A nanobody against a cold shock domain, one mutation trial at a time

The surface this nanobody covers is a patch of strands and loops on a cold shock domain-containing protein from Acidimicrobiia. It combines hydrophobic side chains from near both ends of the chain with several acidic residues and a stretch of exposed loop backbone.

Target sequence: MHLGRVTAFDGATGIGTVEDDRGAGFLFHCVEIADGTRAIEPGTDVVFDVLSKLGADEAVEIVKVHR

Starting nanobody: QVKLEESGGGLVQAGGSLRLSCAASGRTFSDITLGWFRQTPGKERELVAAINRRGDSTHYADSVKGRFTISRDNAKSTVYLQMNSLKPEDTAVYYCAAFVPGDPNLYWGPGTQVTVSS

Co-folded model of the target and the binder:
Amino acid sequence: MHLGRVTAFDGATGIGTVEDDRGAGFLFHCVEIADGTRAIEPGTDVVFDVLSKLGADEAVEIVKVHR
Amino acid sequence: QVKLEESGGGLVQAGGSLRLSCAASGRTFSDITLGWFRQTPGKERELVAAINRRGDSTHYADSVKGRFTISRDNAKSTVYLQMNSLKPEDTAVYYCAAFVPGDPNLYWGPGTQVTVSS
Repeated sequence: MHLGRVTAFDGATGIGTVEDDRGAGFLFHCVEIADGTRAIEPGTDVVFDVLSKLGADEAVEIVKVHR
Repeated sequence: QVKLEESGGGLVQAGGSLRLSCAASGRTFSDITLGWFRQTPGKERELVAAINRRGDSTHYADSVKGRFTISRDNAKSTVYLQMNSLKPEDTAVYYCAAFVPGDPNLYWGPGTQVTVSS
């Protein structure tokens, strides 16, 4: 499980990027946003898991963390 | 939709241990992601540890790795934070937090004070 921050989100494609607290970057699809909104602002803190695929790791089960 | 209640805080000397508990009610416990946050006055809440709904993936802040352990007992609807080798820097109010799938709200307990004296 990773702590990170959303760095980009394209509402037209539903694809975003998140960077964890070690500087590792992961792609994600908006369907992985666990609250069901399918939308997220860049700069939002999140916790997430990583699902390994052939040649790529993606962020899954993305939970928005509020302060 | 979810009610959280922390317990186990108190005063402890540096090098000591405490175990925090957070009892959850109002939703199926196995559906929720849980975390422990802490806050000192004048600072933002900081994530200390988190555990996924299955209990098979965890996260720890760098400042607590190797000293703190998060766990969950789904039969008791309870999440724990075992805090070992406590330092004065760990002094804070500790909050249990729950994230419910399909709900944009994060649910918080009222918090429990942990004070570590040197």

All structures and outcomes here are computed predictions, not measurements. Residues are numbered sequentially along each chain, not by an antibody scheme.

In the starting model, the binder's CDR2 gathers around target D49: N52 and S57 hydrogen bond to it, and R54 forms salt bridges with it and target E61. Binder H59 rests on target M1 and L3, CDR3 meets target A34, D35 and V63, and framework F37 lies against target V65. Each trial mutates the incumbent, the best design so far, and is judged against it.

Trial 1. What does I51Y+S57K do in CDR2?

Result: Computed binding goes down sharply. Binder I51 only grazes target M1, while S57 packs against M1 and hydrogen bonds to its backbone and to target D49. The variant has no reliable pose. Both replacements are larger, so crowding is plausible, but their effects cannot be separated.

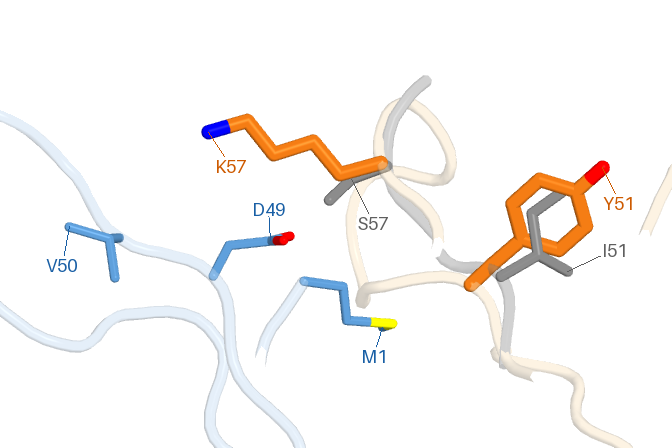
I51Y+S57K laid onto the incumbent's pose, with old side chains in gray, new ones in orange and target M1, D49 and V50 in blue. Each close-up shows one of several predicted models, with close polar atoms joined by dashes; some don't hold up in repeat predictions, and the text doesn't count them.

Trial 2. How does S57D fare on its own?

Result: It is predicted to impair binding severely. The serine's hydrogen bonds give way to a complex that cannot be placed with confidence. Aspartate would bring extra bulk and a negative charge next to target D49, and either could hurt.

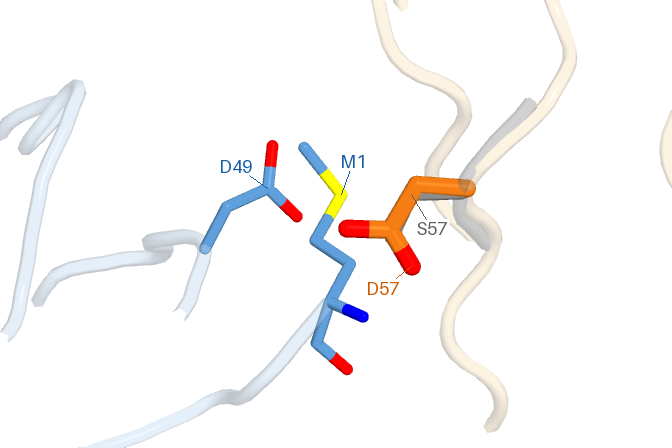
S57D laid onto the incumbent's pose, beside target M1 and D49.

Trial 3. What about an aromatic ring there, with S57F?

Result: The variant underperforms badly in silico, with no dependable binding mode. Phenylalanine can pack well against methionine, but it lacks the hydroxyl of serine and probably needs more room than exists between target M1 and D49.

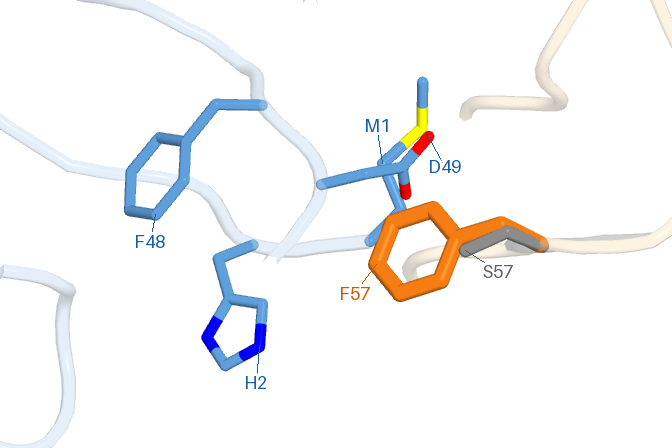
S57F overlaid on the incumbent's pose, with target M1, H2, F48 and D49.

Trial 4. What happens with S57R+G102D, which spans CDR2 and CDR3?

Result: Computed binding falls steeply. In the incumbent, binder G102 makes a backbone hydrogen bond with target A34, and S57 reaches target D49. Arginine could in principle pair with that aspartate, yet no convincing pose emerges. Size at position 57 is a suspect, though G102D may contribute.

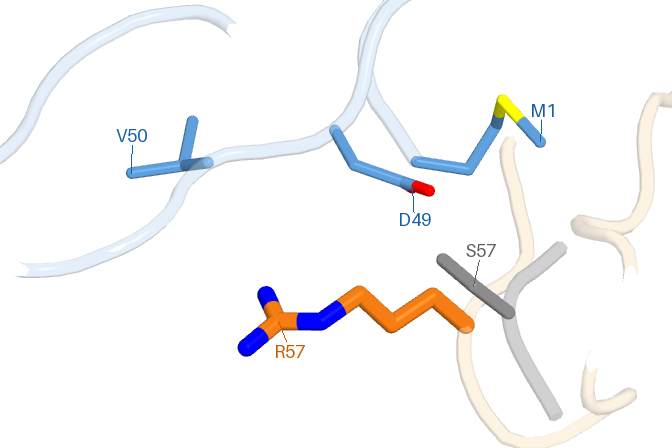
S57R near target M1, D49 and V50.

Trial 5. How does S57F+G102Q compare?

Result: This pair is predicted to weaken binding greatly. The pose is too uncertain to show what becomes of the bonds to target M1, D49 and A34. S57F causes a large drop alone, so all we learn about glutamine is that it does not rescue it.

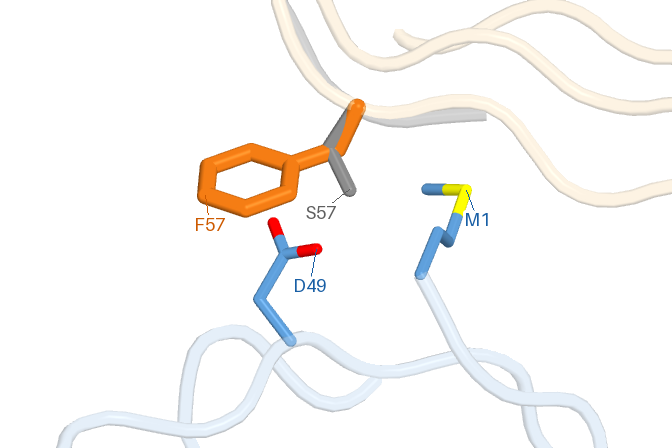
S57F from the double mutant, laid onto the incumbent's pose by target M1 and D49.

Trial 6. What does I32Y do in CDR1?

Result: Computed binding goes up, and the variant becomes the incumbent. Neither isoleucine nor tyrosine keeps steady contact with the target, but neighbouring binder T33 now packs against target V63. The tyrosine may act indirectly, by changing how its loop sits.

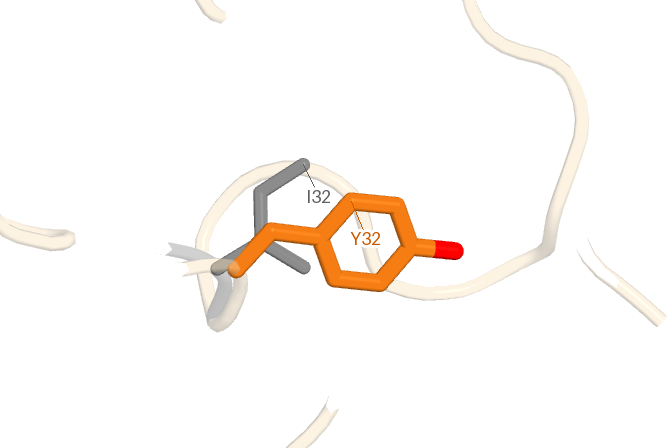
I32Y, with no target residue close enough to be drawn.

Trial 7. What comes of S57G+G102E?

Result: It outperforms the incumbent in silico, and both mutations are carried forward. Binder G57 gives up the serine's hydrogen bonds and only brushes target M1. Binder E102 keeps the backbone bond to target A34, and binder W108 gains packing against target H66. Neither mutation can take sole credit. Still, the serine's bonds are dispensable here, which suggests that small size is what matters at position 57.

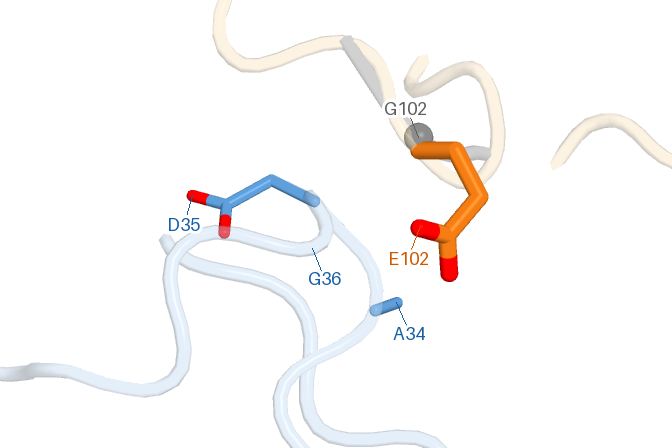
G102E beside target A34, D35 and G36.

Trial 8. How does L106T, toward the end of CDR3, fare?

Result: It is predicted to improve binding and joins the incumbent. Binder L106 lies against target H66, whereas the smaller, more polar threonine has no lasting contact, and binder W108 loses its packing on H66 as well. The contacts do not explain this gain.

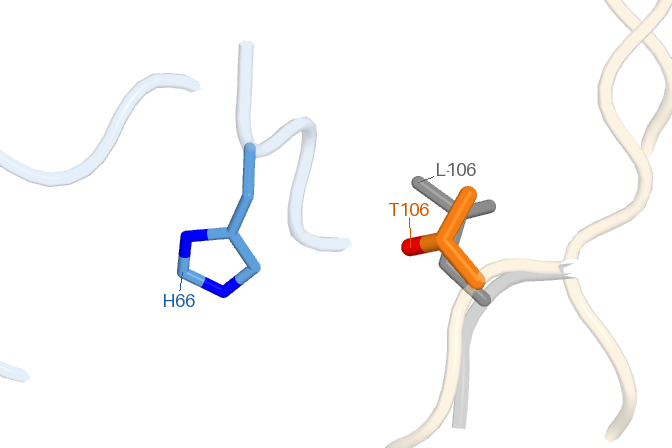
L106T with target H66.

Trial 9. What is the effect of I51H+R53W in CDR2?

Result: Computed binding drops a long way. In the incumbent, binder R53 forms a salt bridge with target E61 and I51 skims target M1; the variant finds no trustworthy pose. Tryptophan cannot replace the positive charge, which is a likely cost, though histidine at 51 could also disturb the loop.

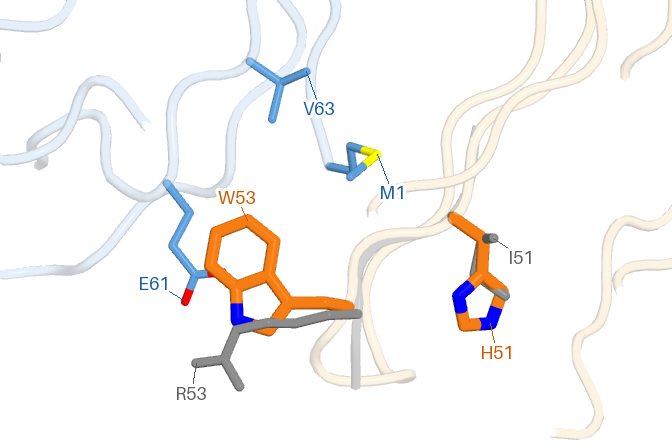
I51H+R53W laid onto the incumbent's pose, with target M1, E61 and V63.

Trial 10. And A50Q+N52M, in the same loop?

Result: The pair underperforms by a wide margin in silico. Binder A50 lightly touches target M1 and V47, and N52 hydrogen bonds to target D49. With no reliable new pose, the reasons are inferences: glutamine may crowd the space alanine occupies, and methionine lacks the amide that suits a carboxylate.

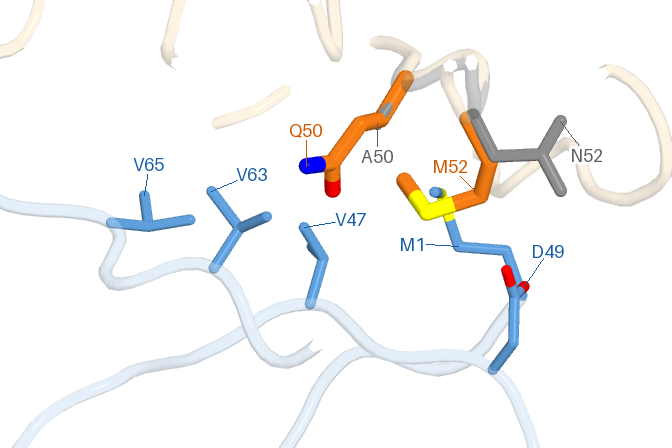
A50Q+N52M overlaid on the incumbent's pose, among target M1, V47, D49, V63 and V65.

Trial 11. What does R54S+H59M do, also in CDR2?

Result: It is predicted to impair binding heavily. Binder R54's salt bridges to target D49 and E61 vanish, and serine makes no steady contact in their place. Binder M59 keeps the histidine's packing on target L3 but not on M1. The pose shifts, and binder F37 comes away from target V65. Losing a positive charge that faces these acids is a plausible cause, but it is not tested alone.

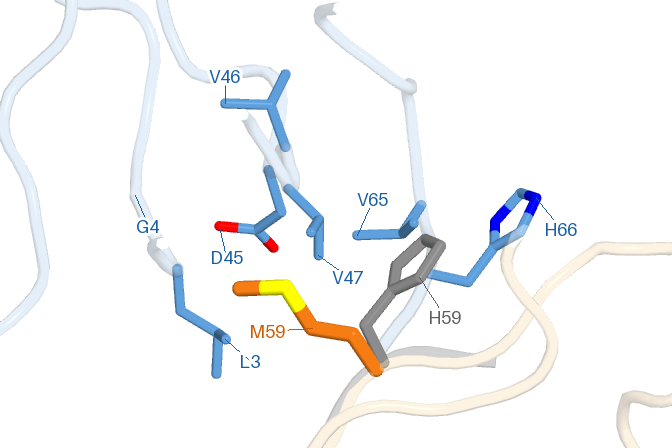
H59M, with the incumbent laid onto the new pose, near target L3, V47, V65 and H66.

Trial 12. Does shortening a CDR3 side chain with E102D matter?

Result: Computed binding is essentially unchanged, and the incumbent keeps E102. Both residues make the same backbone hydrogen bond to target A34, which probably explains why side-chain length makes little difference.

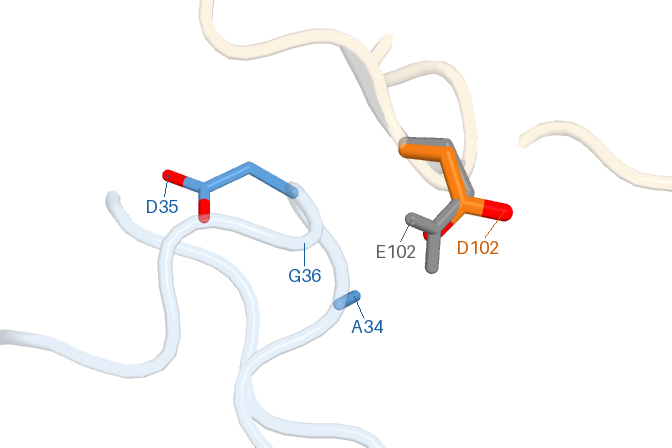
E102D beside target A34, D35 and G36.

Trial 13. What about its neighbour, with P101V?

Result: The variant is about level in silico, so P101 stays. Proline and valine each only graze target A34, and the loop appears not to depend on the rigidity of the proline ring.

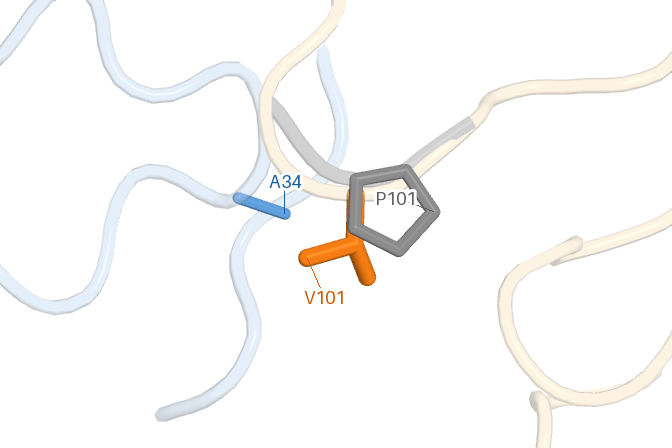
P101V next to target A34.

Trial 14. How does G57F fare in CDR2?

Result: Computed binding goes down drastically. Glycine's light touch on target M1 is replaced by a complex with no settled pose. Phenylalanine does as poorly here as in the starting design, supporting the idea that this site has little room.

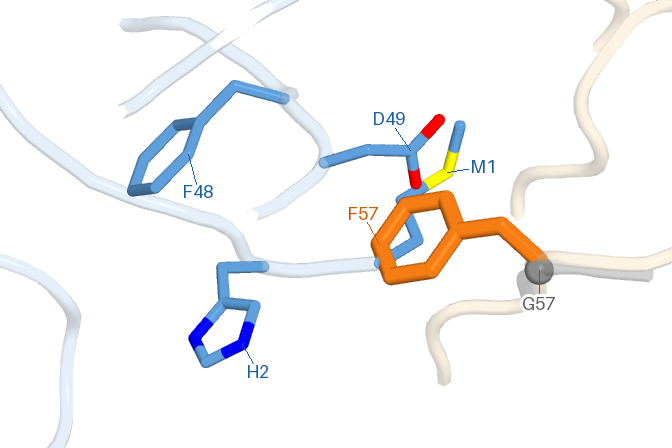
G57F laid onto the incumbent's pose, with target M1, H2, F48 and D49.

Trial 15. What happens with F99G+D103G in CDR3?

Result: Predicted binding is far weaker, and the variant cannot be placed reliably. In the incumbent, binder F99 packs against target V63, and the backbone of D103 hydrogen bonds to that of target D35. Glycine removes the ring's hydrophobic contact, and either substitution may loosen the loop.

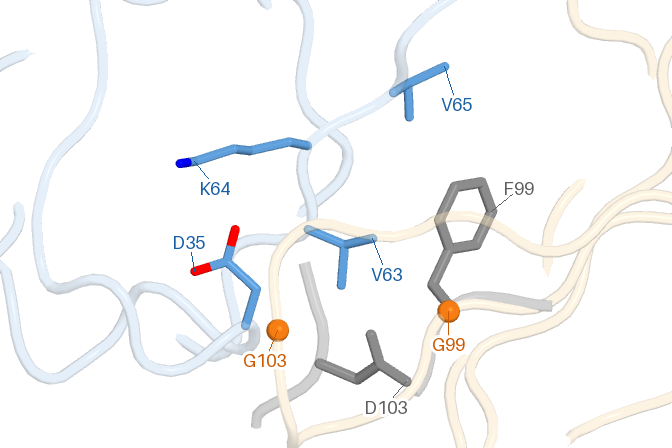
F99G+D103G overlaid on the incumbent's pose, with target D35, V63, K64 and V65.

Trial 16. How does H59R+F99Q, across CDR2 and CDR3, compare?

Result: It underperforms severely in silico. Binder H59 rests on target M1 and L3, and binder F99 on target V63, but the variant has no credible pose. Swapping rings for flexible, strongly polar side chains probably suits these hydrophobic partners poorly, although the blame cannot be divided.

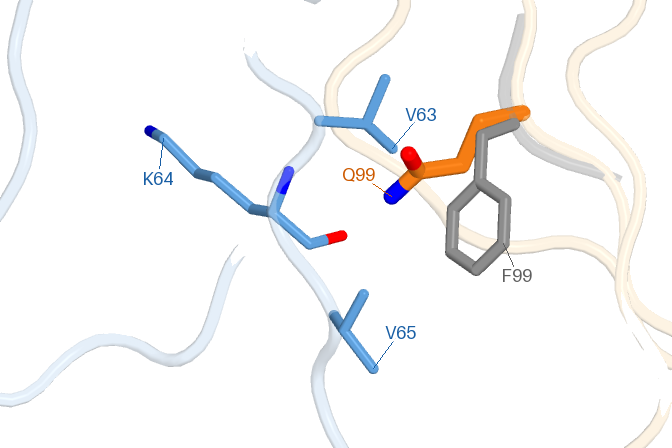
F99Q laid onto the incumbent's pose, by target V63, K64 and V65.

The best design overall is the one from trial 8. It carries I32Y+S57G+G102E+L106T and is predicted to bind far better than the start.

Final nanobody: QVKLEESGGGLVQAGGSLRLSCAASGRTFSDYTLGWFRQTPGKERELVAAINRRGDGTHYADSVKGRFTISRDNAKSTVYLQMNSLKPEDTAVYYCAAFVPEDPNTYWGPGTQVTVSS

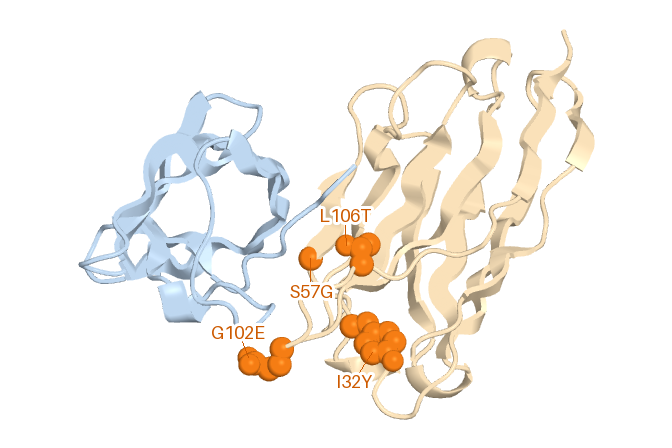
The whole final complex, with the target in pale blue, the binder in pale orange and the side chains that differ from the start as orange spheres.

What does this target want from a binder? The predictions favor a CDR2 that complements its acids, with binder N52 hydrogen bonding to target D49, binder R53 pairing with target E61, and binder R54 bridging both. They also favor packing over its hydrophobic residues: binder H59 on target M1 and L3, binder L47 on target L3, binder T33 and F99 on target V63, and binder F37 on target V65. Variants that replace binder N52, R53, R54, H59 or F99 all fare much worse, though each carries a second mutation, so individual contributions remain uncertain.

Along target A34 and D35, the modelled CDR3 holds on through the backbone of binder residues 102 and 103 and the packing of P104. Glutamate and aspartate serve about equally at 102, as do proline and valine at 101. Tyrosine at binder position 32 and threonine at 106 are favored without steady target contacts of their own. The clearest thing to avoid is bulk at binder position 57: the predictions accept glycine or serine, and every variant with something larger there, whether acidic, basic or aromatic, does far worse.